Nanobody recognition of a Bacteroidota response regulatory domain

An arginine stood on a loop of the target, a response regulatory domain-containing protein from Bacteroidota, close to a pair of aspartates. This patch of mixed charge shared the binding site with a largely hydrophobic helix face and a proline-bearing loop. All structures and binding effects described here were computed rather than measured, and may be mistaken.

Target sequence: METIIVQDKDESILDVLTLALEQEGFEVISVNTCDEKKILELIDKQRPHAVMLDIRLSDQDCIEVCKMIKLKYPHLPVIALSCNSNVHEQYHEDGFDGYIQKPFDLDLLYKVIRKHISK

Starting nanobody, numbered sequentially along the chain: EVQLVESGGGVVQPGGSLRLSCAASGFTFSDYILYWYRQAAGIERELIASILISGSTLYVDSVKGRFTISRDNSENTMYLQMNSLRAEDTGLYYCAALNLPSDDGLGDSTLYWGQGTLVTVSS

Computed backbone of the complex, before any changes:
């Protein structure tokens, strides 16, 4: 069973993501803060197959956490989750391996996750 | 200004059915993720069903196959059809609507709640 760490400060979005990903057969570890120490400890302890980080223009912390994840775990996929329509242009420069723009449908969510985990 | 009002709760025997409604005023449902949460006595409120902006539906295992979430954006109303009700379905049912952060990323998402409607499944 593949494990995904999912971060979003909105608990109701975490609820939806958790339920959606569990239905697709993933184990989900949800985090409501983008705290570098906490997320790196979870990665070390849980050894997930991917990490999803919510990025917002008002809060750059997750971009910095992504950079630290890629430095320490260069092969671990890190996927950006964002309401910003520009994420399709910016995610690579910010260090993410992929992106999902909110709002999303389930087919897109599963396709992006499966693409990165199977690589 | 934003208001959600649940209705349709009541007392029903095991095996029975109820249809809950959640009517919105002050905003338009079409741009919101919609939820039904349930709170049984002594337990934290938990998600039971959601309908995404795309129309995709999600259910927890305990209600899958028995409950159906739907929405009618023209009537600004969400529904929960509950069939084959069991004693453990007893609780206070809340609708909720989530507005995603705006366009430029300056705001946070906003979660609006109804006041709840009581469902009692009792013989």

In the starting model, the nanobody's CDR1, CDR2 and framework covered the target helix from Ser12 to Gln23, with CDR2 also reaching target Pro103, Asp105 and Leu106. CDR3 lay against target Ile13 and the charged group of Lys9, Asp10 and Arg56. Each trial made substitutions in the reference, the best nanobody up to that point, and was compared with it.

The first trial, Ser109→Asp, was computed to be strongly unfavorable. The serine had hydrogen-bonded to target Asp10, and the variant could not be placed reliably on the target. In this background, replacing a hydrogen-bond donor with a carboxylate probably caused repulsion that the surroundings did not offset.

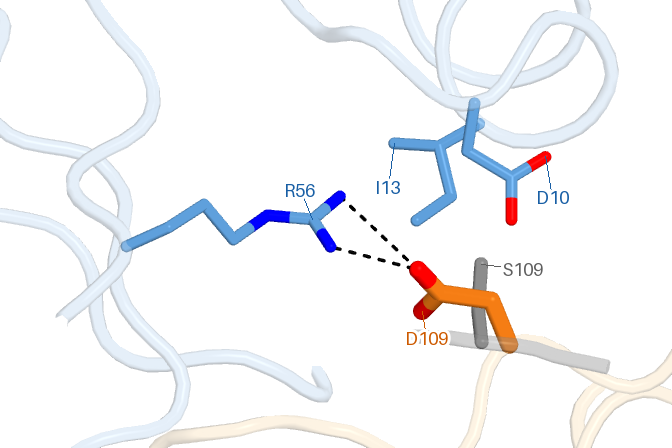
Ser109→Asp, with the old side chain in gray, the new one in orange, and target Asp10, Ile13 and Arg56 in blue. Dashes in these pictures mark polar contacts in a single prediction; the text follows the consensus of the predictions, so the two can differ.

With Leu100→Glu, the nanobody was predicted to bind far more weakly. Leucine had rested against target Ile13, Lys102 and Pro103, whereas glutamate gave no dependable binding mode. These neighbors offered hydrocarbon surface, including the lysine's long stem, which presumably suited a charged group poorly.

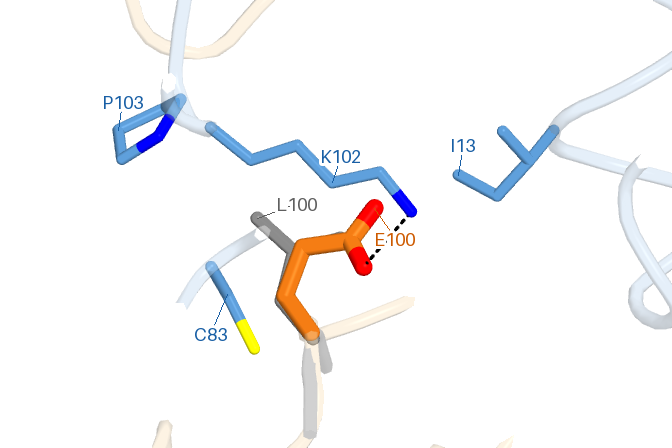
Leu100→Glu among target Ile13, Cys83, Lys102 and Pro103.

Pro101→Thr + Ser109→Thr was expected to make little difference, and the reference stayed. Thr109 preserved the hydrogen bond to target Asp10, as its hydroxyl allowed, while Thr101 gave up the proline's contact with target Cys83. Elsewhere, binder Leu52 left target Val16 and binder Asp108 lost its salt bridge to target Lys9, without an evident net cost.

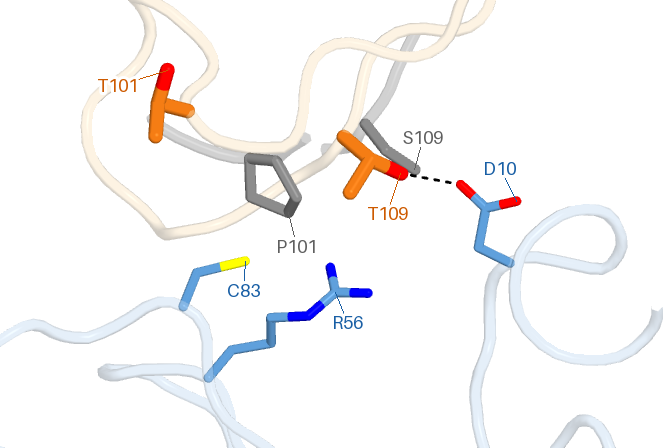
Pro101→Thr + Ser109→Thr with target Asp10, Arg56 and Cys83.

Ile33→Pro + Ser56→Ala was expected to hurt badly. Binder Ile33 had only grazed target Val16, and binder Ser56 had lain against target Leu106; the variant's placement was uncertain. Proline restricts the backbone and lacks an amide hydrogen, so it may have distorted CDR1, but the substitutions were not tested separately.

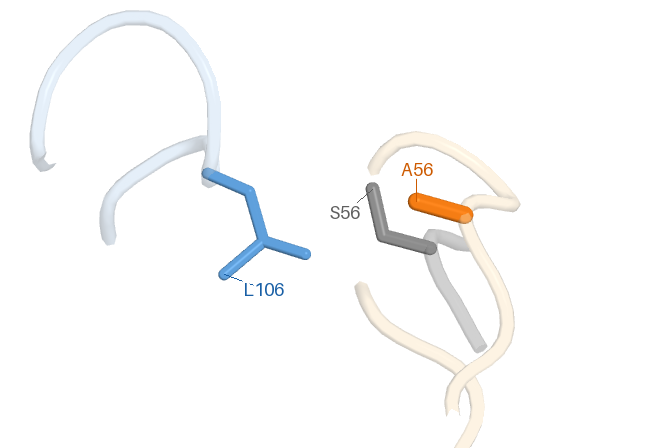
Ser56→Ala beside target Leu106.

In the fifth trial, Gly107→Asp was computed to be favorable and gave the new reference. Glycine had made no lasting target contact, while aspartate just brushed target Arg56. Attraction between opposite charges or a less flexible CDR3 could have contributed, though so faint a contact left the cause open.

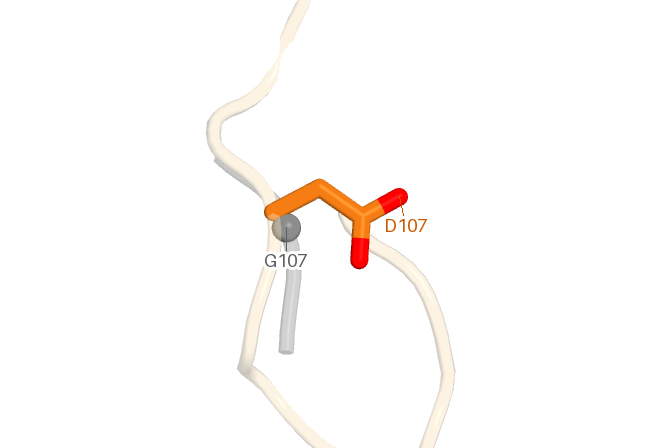
Gly107→Asp, with no target residue near enough to be drawn.

The Pro101→Tyr + Ser109→Asp variant was expected to be a much weaker binder. The proline had contacted target Arg56 and Cys83, and the serine had bonded to target Asp10. No trustworthy complex emerged after the change. The result resembled the first trial, suggesting that aspartate was still poorly accommodated, and revealed little about the tyrosine.

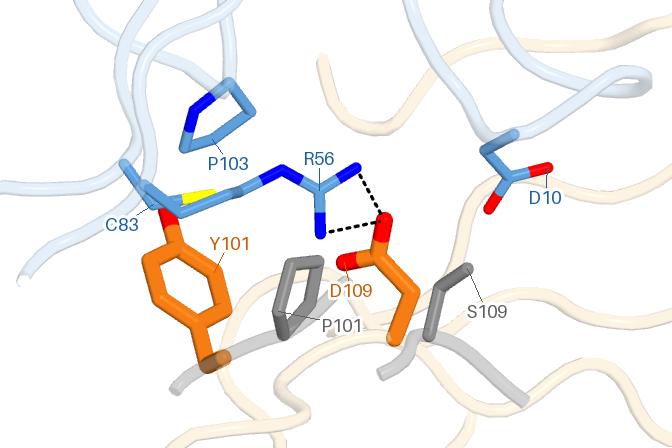
Pro101→Tyr + Ser109→Asp near target Asp10, Arg56, Cys83 and Pro103.

Leu100→Gly + Asp103→Glu was computed to be highly unfavorable. Glycine removed the side chain that had met target Ile13, Lys102 and Pro103, while glutamate lengthened one that had hydrogen-bonded to target Ser85. The variant had no well-defined position on the target. Lost hydrophobic packing was a plausible cause, although either substitution could have contributed.

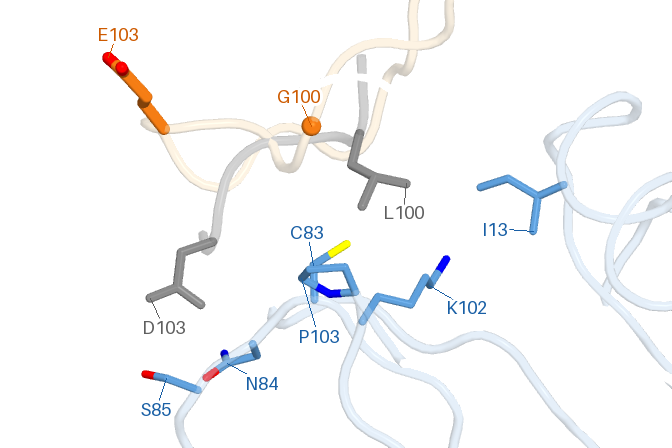
Leu100→Gly + Asp103→Glu, laid onto the earlier design's pose, with target Ile13, Ser85, Lys102 and Pro103.

After Tyr35→Gln + Gly105→Tyr, the nanobody was predicted to bind more weakly. Binder Tyr35 had covered target Ser12 and Val16 and hydrogen-bonded to the former's backbone; glutamine kept only a glancing touch on the valine. Binder Gly105 had skimmed target Arg56 and Ser58, but tyrosine there found no steady partner. Other contacts shifted, with a hydrogen bond to target Gln23 gained and one to target Asp15 lost.

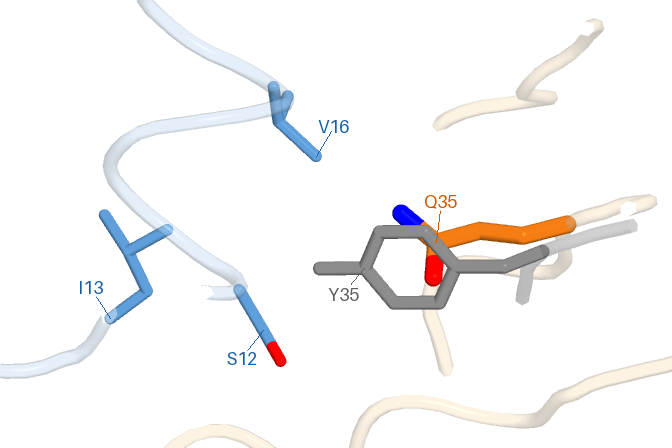
Tyr35→Gln facing target Ser12, Ile13 and Val16.

Leu100→Asp + Asp108→Gln was expected to hurt severely. It put a charge where leucine had met target Ile13, Lys102 and Pro103, and neutralized the salt-bridge partner of target Lys9. The modelled complex was too uncertain to read. Both changes plausibly spoiled a chemical match, one hydrophobic and one electrostatic.

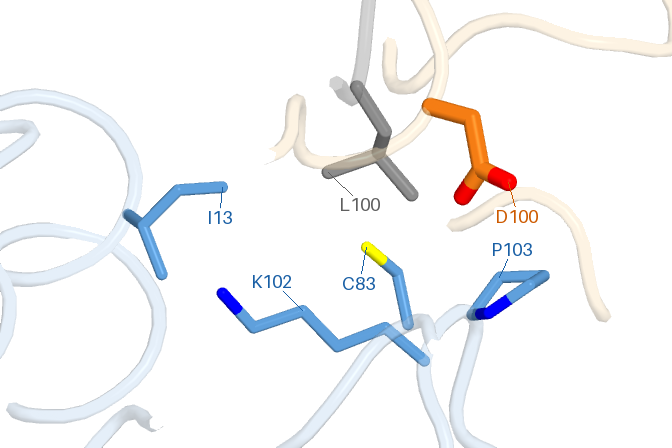
Leu100→Asp among target Ile13, Cys83, Lys102 and Pro103.

The tenth trial, Ser54→Gln + Asp103→Phe, was computed to be unfavorable. Glutamine lay against target Asp105 as serine had. Phenylalanine could not reproduce the aspartate's hydrogen bonds to the side chain and backbone of target Ser85, and scarcely reached target Leu57. That trade of polar bonds for little packing may have accounted for the decline.

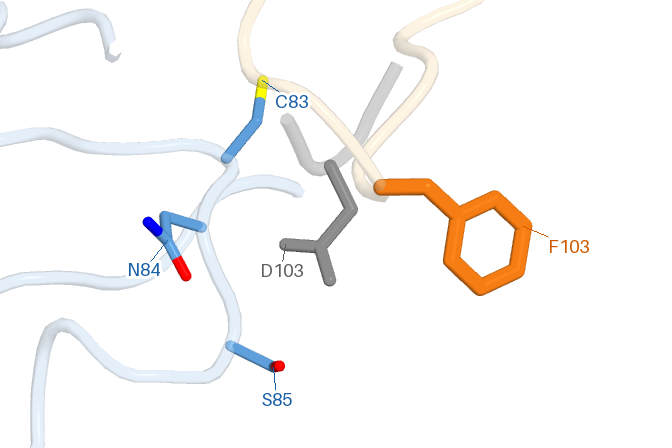
Asp103→Phe alongside target Cys83, Asn84 and Ser85.

With Phe29→Ile + Pro101→Tyr, the nanobody was predicted to bind more tightly, and both substitutions were carried forward. Binder position 29 had no persistent target contact before or after. Tyr101 gave up the proline's contact with target Arg56, kept target Cys83 and added a hydrogen bond to the backbone of target Lys102. CDR3 appeared to resettle, as its Asp107 engaged target Arg56 and Leu57 while its Asp103 released target Ser85. The contacts pointed toward the tyrosine, but its contribution was not isolated.

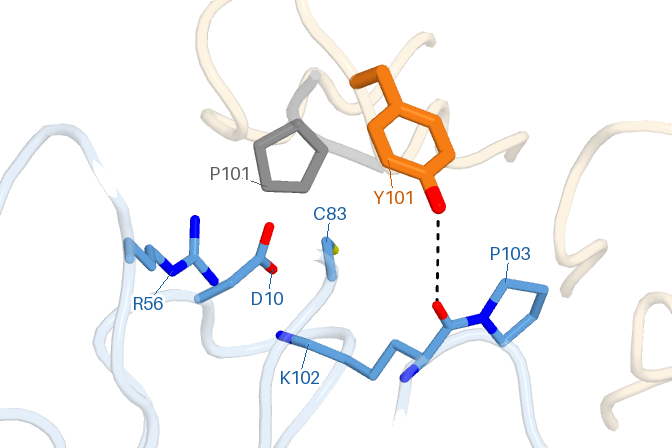
Pro101→Tyr with target Arg56, Cys83, Lys102 and Pro103.

Asp107→Met + Ser109→Tyr was expected to give a far weaker binder. The aspartate had leaned on target Arg56 and Leu57, bonding to the latter's backbone, and the serine had hydrogen-bonded to target Asp10 and Arg56. No convincing arrangement was found for the variant, perhaps because the larger side chains crowded this polar patch.

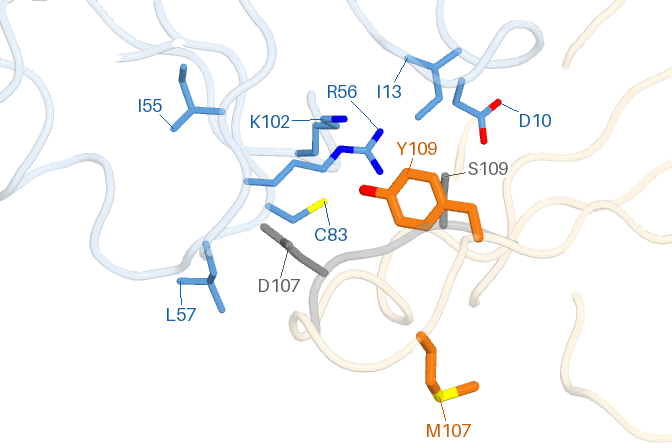
Asp107→Met + Ser109→Tyr near target Asp10, Ile13, Arg56 and Leu57.

Ser54→Thr + Asp107→Lys was computed to be roughly neutral and was not retained. Threonine maintained the contact with target Asp105, while lysine lost the aspartate's hold on target Arg56 and Leu57. The contacts did not explain this tolerance of charge reversal, which suggested that an acid at binder position 107 was dispensable here.

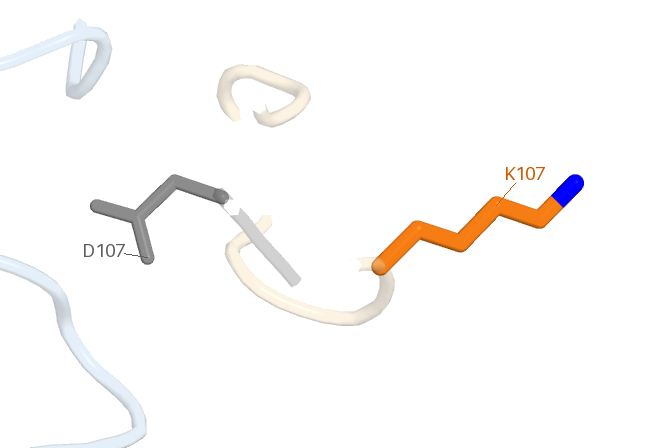
Asp107→Lys, with the old binder laid onto the new pose and no target residue close enough to draw.

For Leu58→Trp + Asp108→Thr, binding was predicted to be much weaker. Leucine had fitted against target Leu19, Ala20 and Leu106, and aspartate had paired with target Lys9 and hydrogen-bonded to target Ser58. The variant's orientation remained unresolved. An oversized ring, the missing charge, or both could have been responsible.

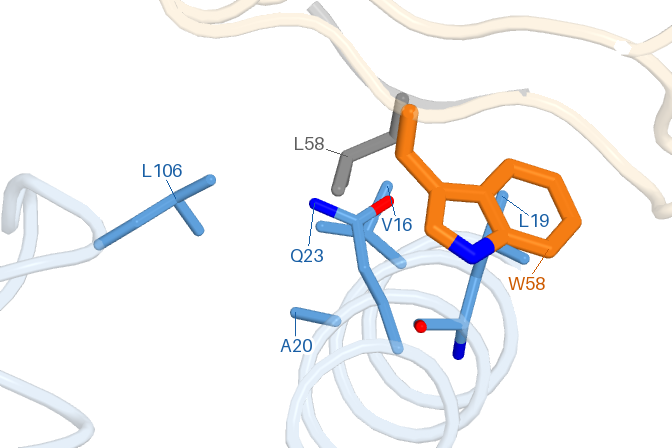
Leu58→Trp, laid onto the earlier design's pose, with target Leu19, Ala20, Gln23 and Leu106.

Ser50→Leu + Tyr101→Trp was expected to help, and the pair entered the reference. Leucine turned the serine's marginal touch on target Val16 into packing. Tryptophan settled against target Pro103 in place of the tyrosine's contacts with target Cys83 and Lys102, while binder Ser54 drew away from target Asp105. Greater burial of nonpolar surface at either position may have outweighed these losses.

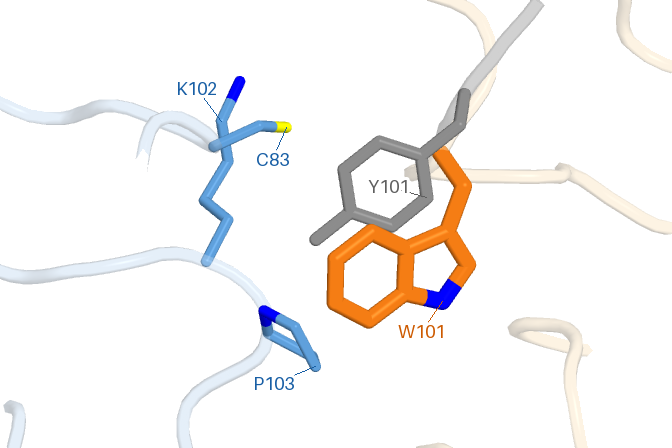
Tyr101→Trp beside target Cys83, Lys102 and Pro103.

Ile53→Tyr was computed to be strongly unfavorable. Both side chains lay against target Pro103, so the contacts alone did not explain the large effect. A compact, branched side chain may have fitted this spot better than a long aromatic one.

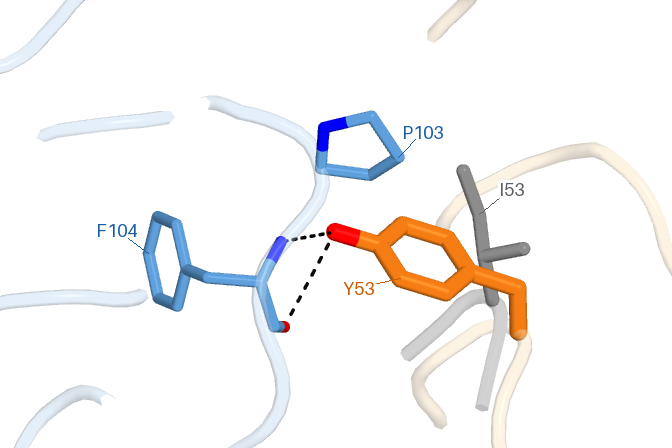
Ile53→Tyr next to target Pro103 and Phe104.

The Leu106→Ser + Ser109→Asp variant was expected to be a stronger binder and became the reference. Binder position 106 had no stable target contact in either form. Asp109 exchanged the serine's hydrogen bond to target Asp10 for a salt bridge with target Arg56, while remaining close to the like charges of target Asp8 and Asp10. Binder Ser54 and Ser56 also gained hydrogen bonds to target Asp105. The same aspartate had appeared in two very poor variants, so the remodelled CDR3, the accompanying serine, or both may have let attraction outweigh repulsion.

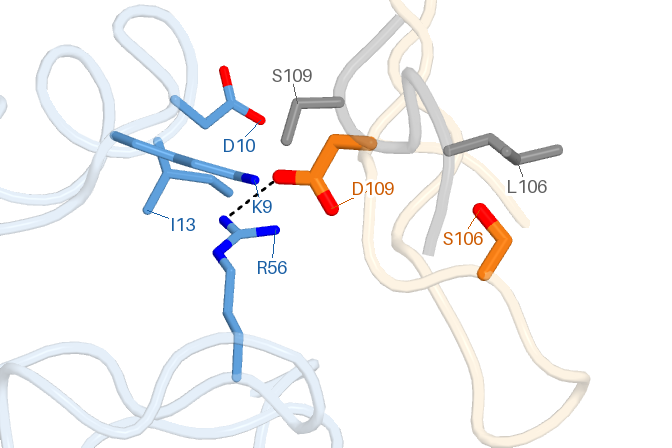
Leu106→Ser + Ser109→Asp with target Lys9, Asp10, Ile13 and Arg56.

This variant was the best of the series and was predicted to bind far more tightly than the start. It carried Phe29→Ile + Ser50→Leu + Pro101→Trp + Leu106→Ser + Gly107→Asp + Ser109→Asp. In its confidently modelled interface, binder Trp101 lay against target Arg56, Leu57, Cys83 and Asn84, and binder Asp107 hydrogen-bonded along the target loop from Arg56 to Ser58.

Final sequence: EVQLVESGGGVVQPGGSLRLSCAASGFTISDYILYWYRQAAGIERELIALILISGSTLYVDSVKGRFTISRDNSENTMYLQMNSLRAEDTGLYYCAALNLWSDDGSDDDTLYWGQGTLVTVSS

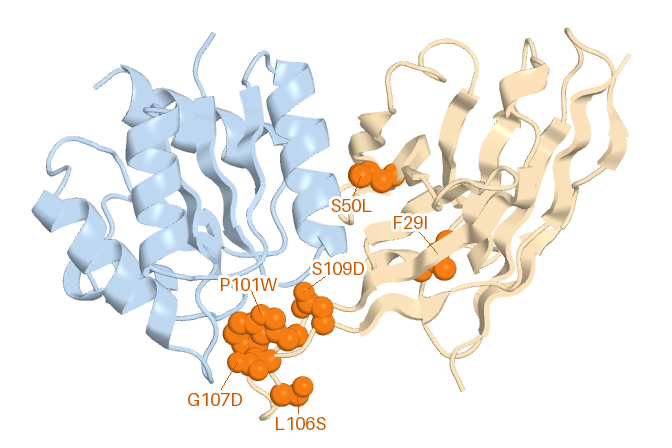
The whole final complex, with the target in pale blue, the binder in pale orange and side chains that differ from the start as orange spheres.

Against this target, the predictions favored aliphatic side chains over the helix and proline-bearing loop: binder Leu50 and Leu52 on target Val16, binder Leu58 on target Leu19 and Ala20, binder Ile53 on target Pro103, and binder Leu100 between that proline and target Ile13. They also favored designs with tyrosine at binder position 35 and a large aromatic residue at 101. At the charged patch, the preferred arrangement set binder Asp108 against target Lys9 and binder Asp107 and Asp109 around target Arg56. Many of these preferences rested on paired substitutions or on contacts alone.

The predictions disfavored an acid or glycine at binder position 100 and tyrosine at 53, along with variants containing proline at 33, bulky rings at 58 or 109, or a neutral residue at 108. Position 109 depended most clearly on context: a small hydroxyl side chain was the safer choice, and aspartate was favored only in a design where it paired with the target's arginine.